Side-chain replacements in a minibinder for GreA

The target is GreA from Anaeromyxobacter sp., a bacterial transcription elongation factor. The site on it combines strands, loops and helices, and offers nonpolar side chains interspersed with charged ones.

Target sequence: MQRVPMTKGGLVRLKDELRRLKSVERPKIVKEIAEARAHGDLSENAEYHAAKEKQSHIEGRIAQVEHWIASAEVIDVTKHAGDRVVFGATVSLEDAESGDQVTYRIVGELEADLKQGKISVTSPIARALIGRSEGDTVVVRSPGGEKEYEIQSVAFVEEELPTESE

Starting sequence of the 71-residue binder: GELPPSGELSAEELLAVIRELKRRGIKFRPFTEPDPETGEPIYELIVLENGDSYLAEVTPEEAARLRAAAQ

Structure prediction before any mutation:
Amino acid sequence: MQRVPMTKGGLVRLKDELRRLKSVERPKIVKEIAEARAHGDLSENAEYHAAKEKQSHIEGRIAQVEHWIASAEVIDVTKHAGDRVVFGATVSLEDAESGDQVTYRIVGELEADLKQGKISVTSPIARALIGRSEGDTVVVRSPGGEKEYEIQSVAFVEEELPTESE
Amino acid sequence: GELPPSGELSAEELLAVIRELKRRGIKFRPFTEPDPETGEPIYELIVLENGDSYLAEVTPEEAARLRAAAQ
């Protein structure tokens, strides 16, 4: 079985999602189905059929997340990474045209969240960055055109995780 | 040299890298990035102990070939 690459924080978040799906969403939809059945004839009951469809989506998501957790393997390169962009790197970039600066962390596909600055290793910008070093210029091609960036810094920063205990 | 720099490769280039790493006895960890919706492989990634990384976009057939070579 091939492993899915993931940061430590990504795996923690998947496990938290699975717990929520099983302890909150699944029981909630079972209750909603029971309430819909209590309201009348099931054959043409739109409320019941909508709840059953939602249940199907919840169960599908549970199965999917269970599979990803079983397949996930954490990559921690902080001990060995130098100035080269690899999975897990935090990269500061400068747009060559505008001078604007942006910082991204390169993560697995399942962890991408642009609002938090996390870009998938499979994204066009991450693919252009992998293997490059501080001071390098990269060109990122997209349907909207080309953008040129200069890599200002490469760092490996452990993501803050929910504290378990000390 | 025989190993290209870290970065994105074609599936054929990644296959050659995997075979060369195995021939030299260099340890690496293979990974698959799946499509979140379908679960089918869309990229194969390998990571060496020093952090060097290679990735390639793959078809299902290419993914199977790369997985077999990495075994």

At the start, the binder's first strand lays F31 against target R3, V4, P5, E73 and I75. Binder E8, R29 and D52 form salt bridges with target R127, E73 and R84, respectively. Each step makes one or two replacements in the template, meaning the best design so far. All structures and outcomes here are computed predictions, and none has been measured experimentally.

Step 1. Against the target, the E49Q variant is predicted to perform on par with the template. Binder E49, in a loop, only grazes target H80, and glutamine finds no lasting partner, so the charge here appears to contribute little. The template is unchanged.

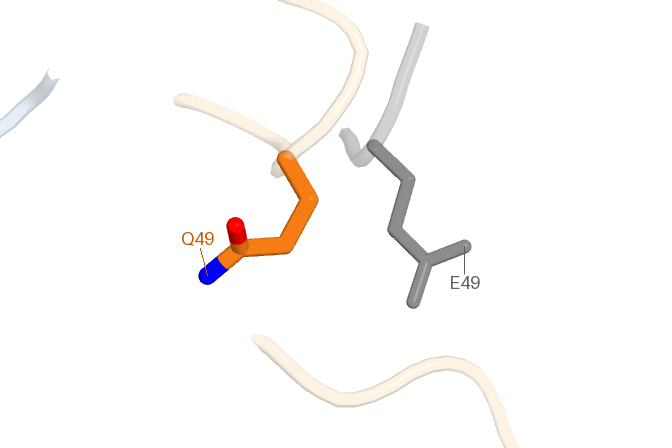
E49Q, with the old side chain in gray and the new in orange; target residues, blue in close-ups, are too distant to appear. These views use one predicted model apiece and draw its polar contacts as dashes; a bond that most other predictions lack is treated as absent in the text.

Step 2. E37Y seems to hurt predicted binding badly. The binder's loop glutamate has no stable contact with the target, yet with tyrosine the binder can no longer be placed reliably. The contacts do not explain this, and E37 stays.

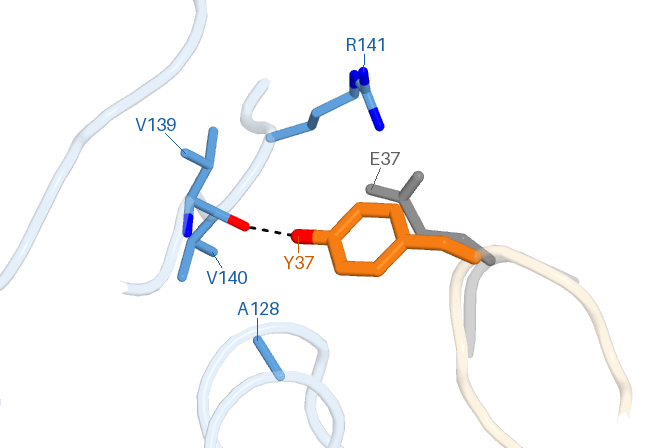
E37Y near target A128, V139, V140 and R141, with the old binder laid onto the new pose.

Step 3. The variant with E33F and E44M is expected to bind slightly more avidly than the template. In the binder's first strand, E33 lies against target P5, G108, E109, V121 and T122 and hydrogen-bonds to the E109 backbone. F33 instead meets target T122 and R127 as the binder shifts. In the second strand, M44 reaches target V121, whereas E44 has no regular partner. Removing a negative charge beside target E109 and adding nonpolar contact may both help, but their effects cannot be separated. Both replacements enter the template.

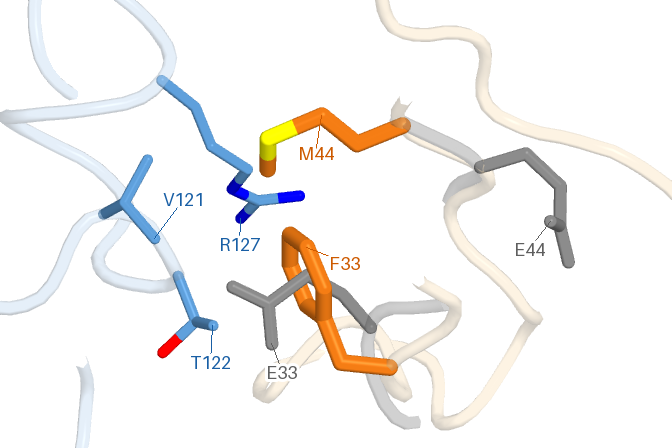
E33F and E44M with target V121, T122 and R127, the old binder overlaid on the new pose.

Step 4. With binder replacements P5D and F31V, predicted binding weakens sharply. In the template, the loop proline rests on target R84, and F31 covers target R3, V4, P5 and E73. The variant has no dependable pose. Valine may be too small to cover that patch, or aspartate may loosen a loop that proline stiffens. Neither is kept.

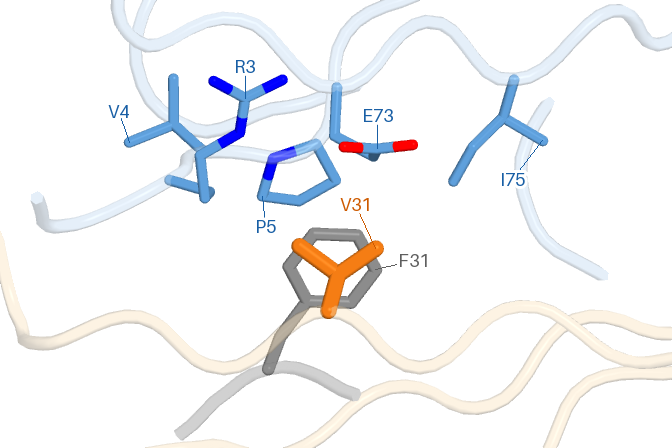
F31V with target R3, V4, P5, E73 and I75.

Step 5. Against the target, the Y43F variant is predicted to perform slightly better than the template. The replacement removes a hydroxyl from the binder's second strand, and neither ring holds a steady target contact in this pose. Binder E57 gains a salt bridge to target R127, so the benefit may be indirect. F43 is carried forward.

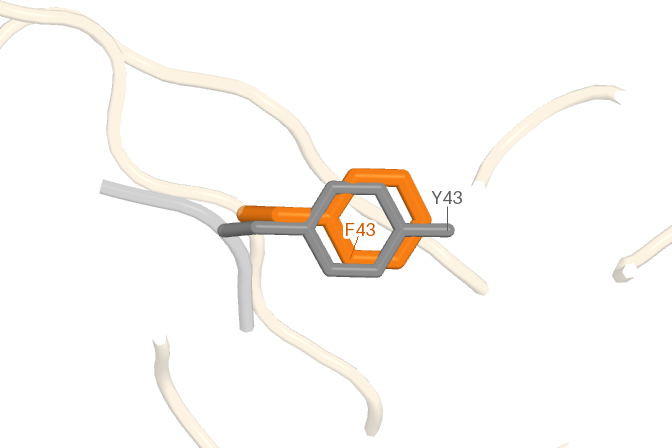
Y43F, with no target residue close enough to draw.

Step 6. The pair S53A and L55I seems to hurt predicted binding. Both lie in the binder's third strand. S53 hydrogen-bonds to the backbone of target F87 and sits against I130, whereas alanine has no hydroxyl and only brushes I130. Binder position 55 moves from target I130 to R127, and the salt bridge from binder E57 disappears. The lost polar contacts are a plausible cause, though neither replacement is isolated. Both are discarded.

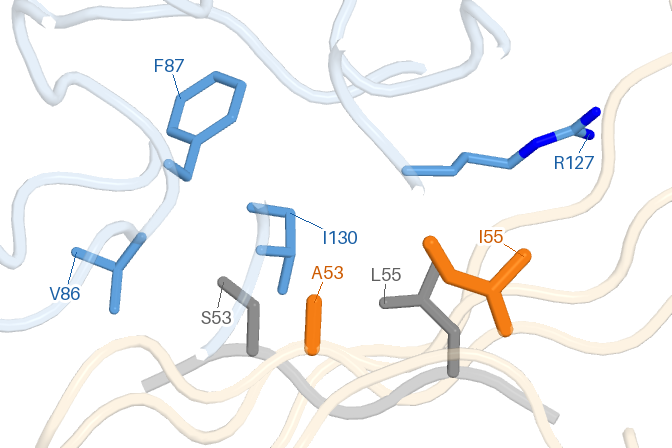
S53A and L55I with target V86, F87, R127 and I130.

Step 7. The L14M variant is expected to bind about as well as the template. Neither side chain engages the target from this position in the binder's first helix. Contacts appear elsewhere, including a hydrogen bond from binder D52 to target H80, but bring no evident gain. L14 remains.

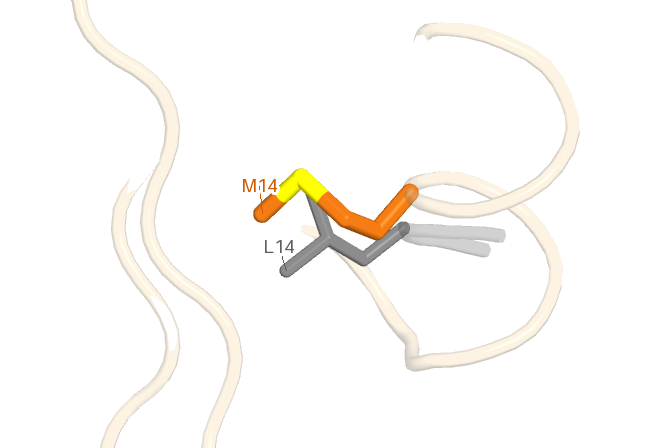
L14M, with no target residue within drawing range.

Step 8. With S6A and N50I, predicted binding weakens. Both replacements remove polar groups from binder loops. S6 skims target V85, V86, I130 and G131, while alanine skims R84, I130 and G131. Binder position 50 trades faint contact with target V77 and H80 for faint contact with H80 and R84. Such light contacts explain little, and the template stands.

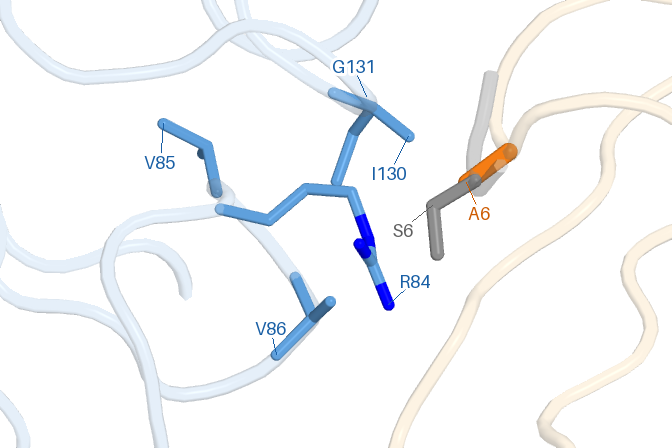
S6A with target R84, V85, V86, I130 and G131.

Step 9. Against the target, the D52I variant is predicted to perform on par with the template. This third-strand position grazes target V86 before and R84 after. Binder S53 loses its hydrogen bond to target F87, while binder S6 and R29 gain packing on target I130 and I75, respectively. That bond may therefore be dispensable when other contacts compensate. D52 is retained.

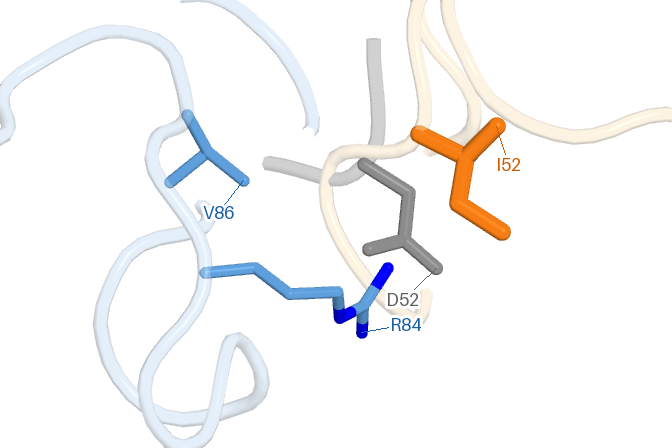
D52I with target R84 and V86.

Step 10. Together, P34F and L55I seem to help predicted binding. In the binder's first strand, F34 reaches target Q2, where proline has no lasting contact. Binder position 55 leaves target I130 to nestle against V121, T122 and R127. The pose shifts: binder E8 gains packing on target R127 and binder R29 hydrogen-bonds to the target V74 backbone, while binder M44 leaves target V121. Since L55I also appears in the variant predicted to be weaker in step 6, its value may depend on its partner or on the pose. Both replacements join the template.

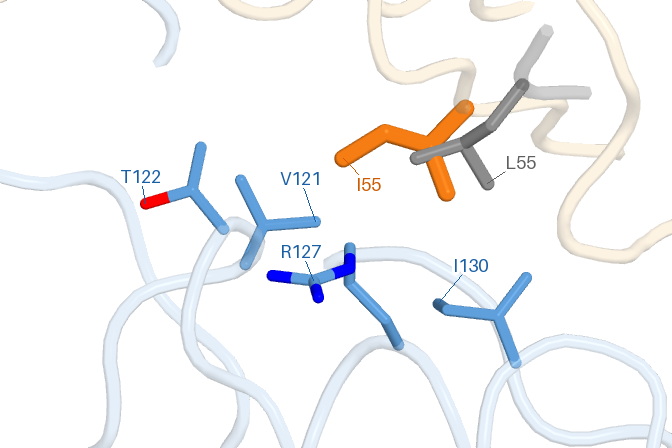
L55I with target V121, T122, R127 and I130.

Step 11. The variant with N50Y and I55Y is expected to bind far less avidly than the template. Binder position 50 keeps its backbone hydrogen bond to target H80. Y55 gives up target V121 and T122, lying against R127 and I130 and hydrogen-bonding to the R127 backbone. Binder E8 loses its hold on that arginine, which now pairs with binder E57. The bulky tyrosine at 55 is the likelier cause, although it is not tested alone. Neither replacement is adopted.

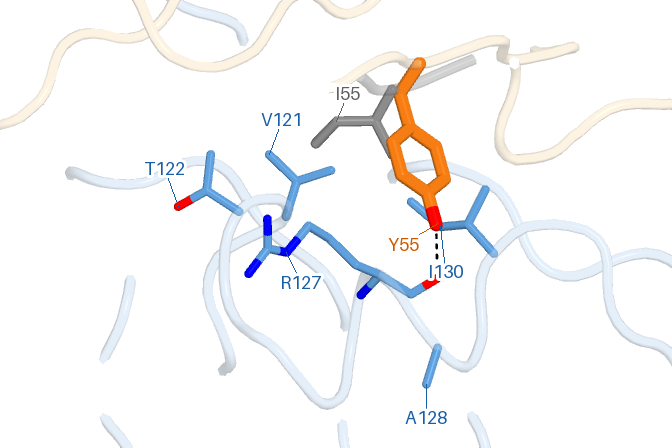
I55Y with target V121, T122, R127, A128 and I130.

Step 12. With E8F, predicted binding weakens greatly. The binder's loop glutamate lies along target R127 and pairs with its charge. Phenylalanine cannot make that salt bridge and settles on target I130 and G131, its backbone hydrogen-bonding to R84. The binder shifts, and its F31 and F34 lose target I75 and Q2, respectively. This single replacement suggests that the charge pair helps position the whole interface. E8 stays.

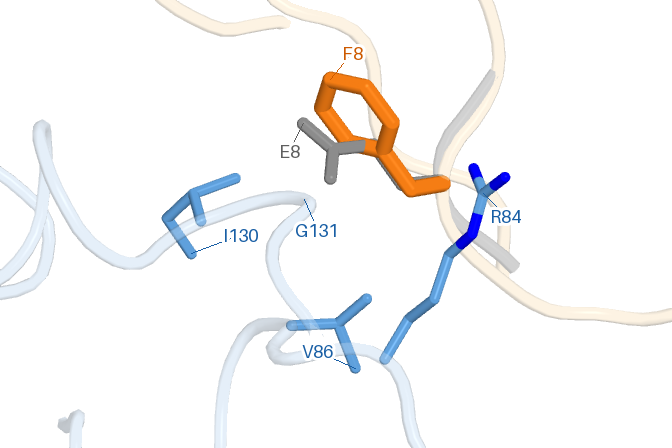
E8F with target R84, V86, I130 and G131, the old binder superimposed on the new pose.

Step 13. Against the target, the S6V variant is predicted to perform worse than the template. Valine turns the loop serine's glancing contacts into firmer packing on target R84 and G131, and binder D52 pairs with R84. However, binder R29 stops packing against target E73. A branched side chain here may gain local contact at the expense of the fit elsewhere. S6 is kept.

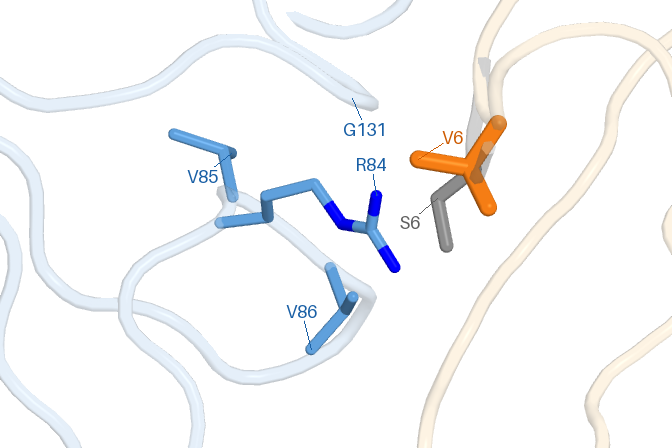
S6V with target R84, V85, V86 and G131.

Step 14. The binder loop replacements L3E and P5E seem to hurt predicted binding. E3 forms a salt bridge with target R84, where leucine has no steady partner. Binder position 5 exchanges a light touch on R84 for a backbone hydrogen bond to target R132. Binder R29 again loses its packing on target E73. The new polar contacts may not repay the cost of shedding water and ordering a more flexible loop. The template is unchanged.

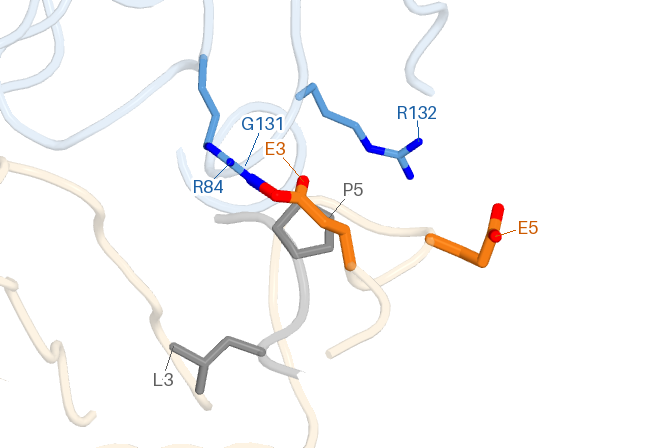
L3E and P5E with target R84, G131 and R132, the old binder laid onto the new pose.

Step 15. The variant with N50S and S53I is predicted to bind less avidly than the template. The backbone hydrogen bond from binder position 50 moves from target H80 to R84. I53 presses against target V86, F87 and I130 but cannot make serine's hydrogen bond to the F87 backbone. Binder R29, F33 and L45 also lose packing, so the added bulk may unsettle the wider interface. Both replacements are dropped.

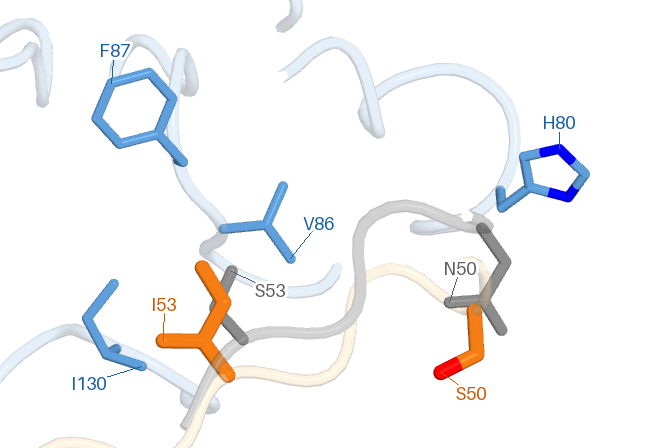
S53I and N50S with target H80, V86, F87 and I130.

Step 16. With R29H and F43T, predicted binding probably weakens. Binder R29 makes a salt bridge with target E73 and a hydrogen bond to the V74 backbone. The shorter, mostly neutral histidine makes neither, instead bonding to the backbone of target R3 and touching R3, P5 and E73. Binder F43 by now rests on target T122 and R127, contacts that threonine loses. The pose shifts and binder E8 parts from R127. Either replacement could be responsible, and neither is kept.

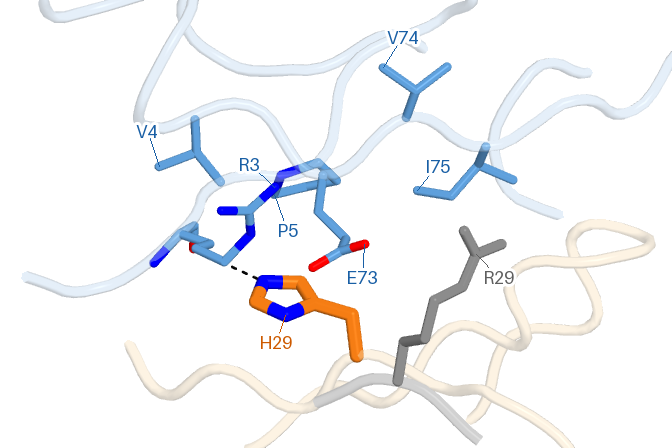
R29H with target R3, V4, P5, E73, V74 and I75.

Step 17. Against the target, the variant with P5Q and N50H is predicted to perform worse than the template. Binder position 5 moves its slight contact from target R84 to G131. H50 loses the backbone hydrogen bond to target H80 and only brushes that residue and its neighbours. As the binder shifts, its E8 releases target R127 and its R29 loses the bond to target V74, which may account for the decline. The template stands.

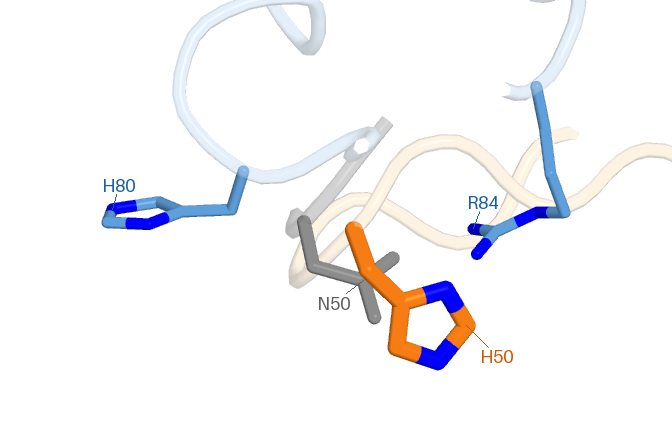
N50H with target H80 and R84.

The best design overall is the template from step 10, carrying E33F, P34F, Y43F, E44M and L55I. It is predicted to perform far better than the starting design, and its interface is modelled with confidence.

Final sequence: GELPPSGELSAEELLAVIRELKRRGIKFRPFTFFDPETGEPIFMLIVLENGDSYIAEVTPEEAARLRAAAQ

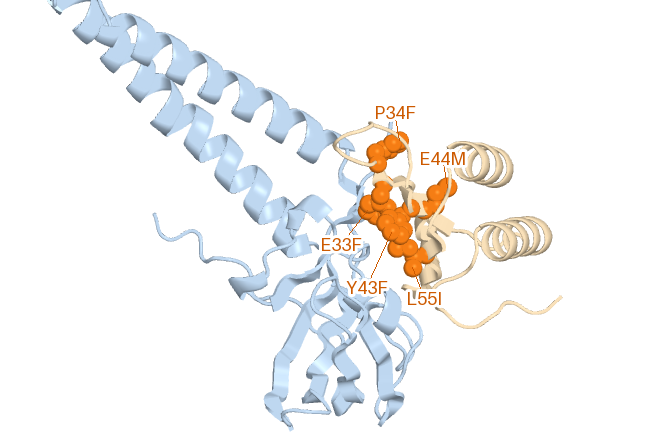
The final complex, with the target in pale blue, the binder in pale orange and side chains that differ from the start as orange spheres.

The predictions favor a nonpolar strand surface on the binder. F31 covers target R3, V4, P5, E73 and I75, with binder F34 on target Q2 and binder V47 on target I75. Binder F33, F43, L45 and I55 share the patch formed by target P5, V121, T122 and R127. Most of the retained replacements arrive in pairs, so their individual worth is uncertain.

Around this surface, the predictions favor an acidic residue at binder position 8 for target R127, and an arginine at 29 for target E73 and the V74 backbone. They also favor keeping the binder's small polar residues: S6 at the edge of the site, N50 beside target H80, and S53 against target V86 and the F87 backbone.

The predictions argue against phenylalanine at binder position 8, tyrosine at 37 and valine at 6. Paired replacements also caution against shrinking F31, placing tyrosine at 55 or removing the binder's P5. New contacts near target R84 repeatedly fail to improve predicted binding, so the designs to favor are those that preserve the strand packing and the salt bridges to target R127 and E73.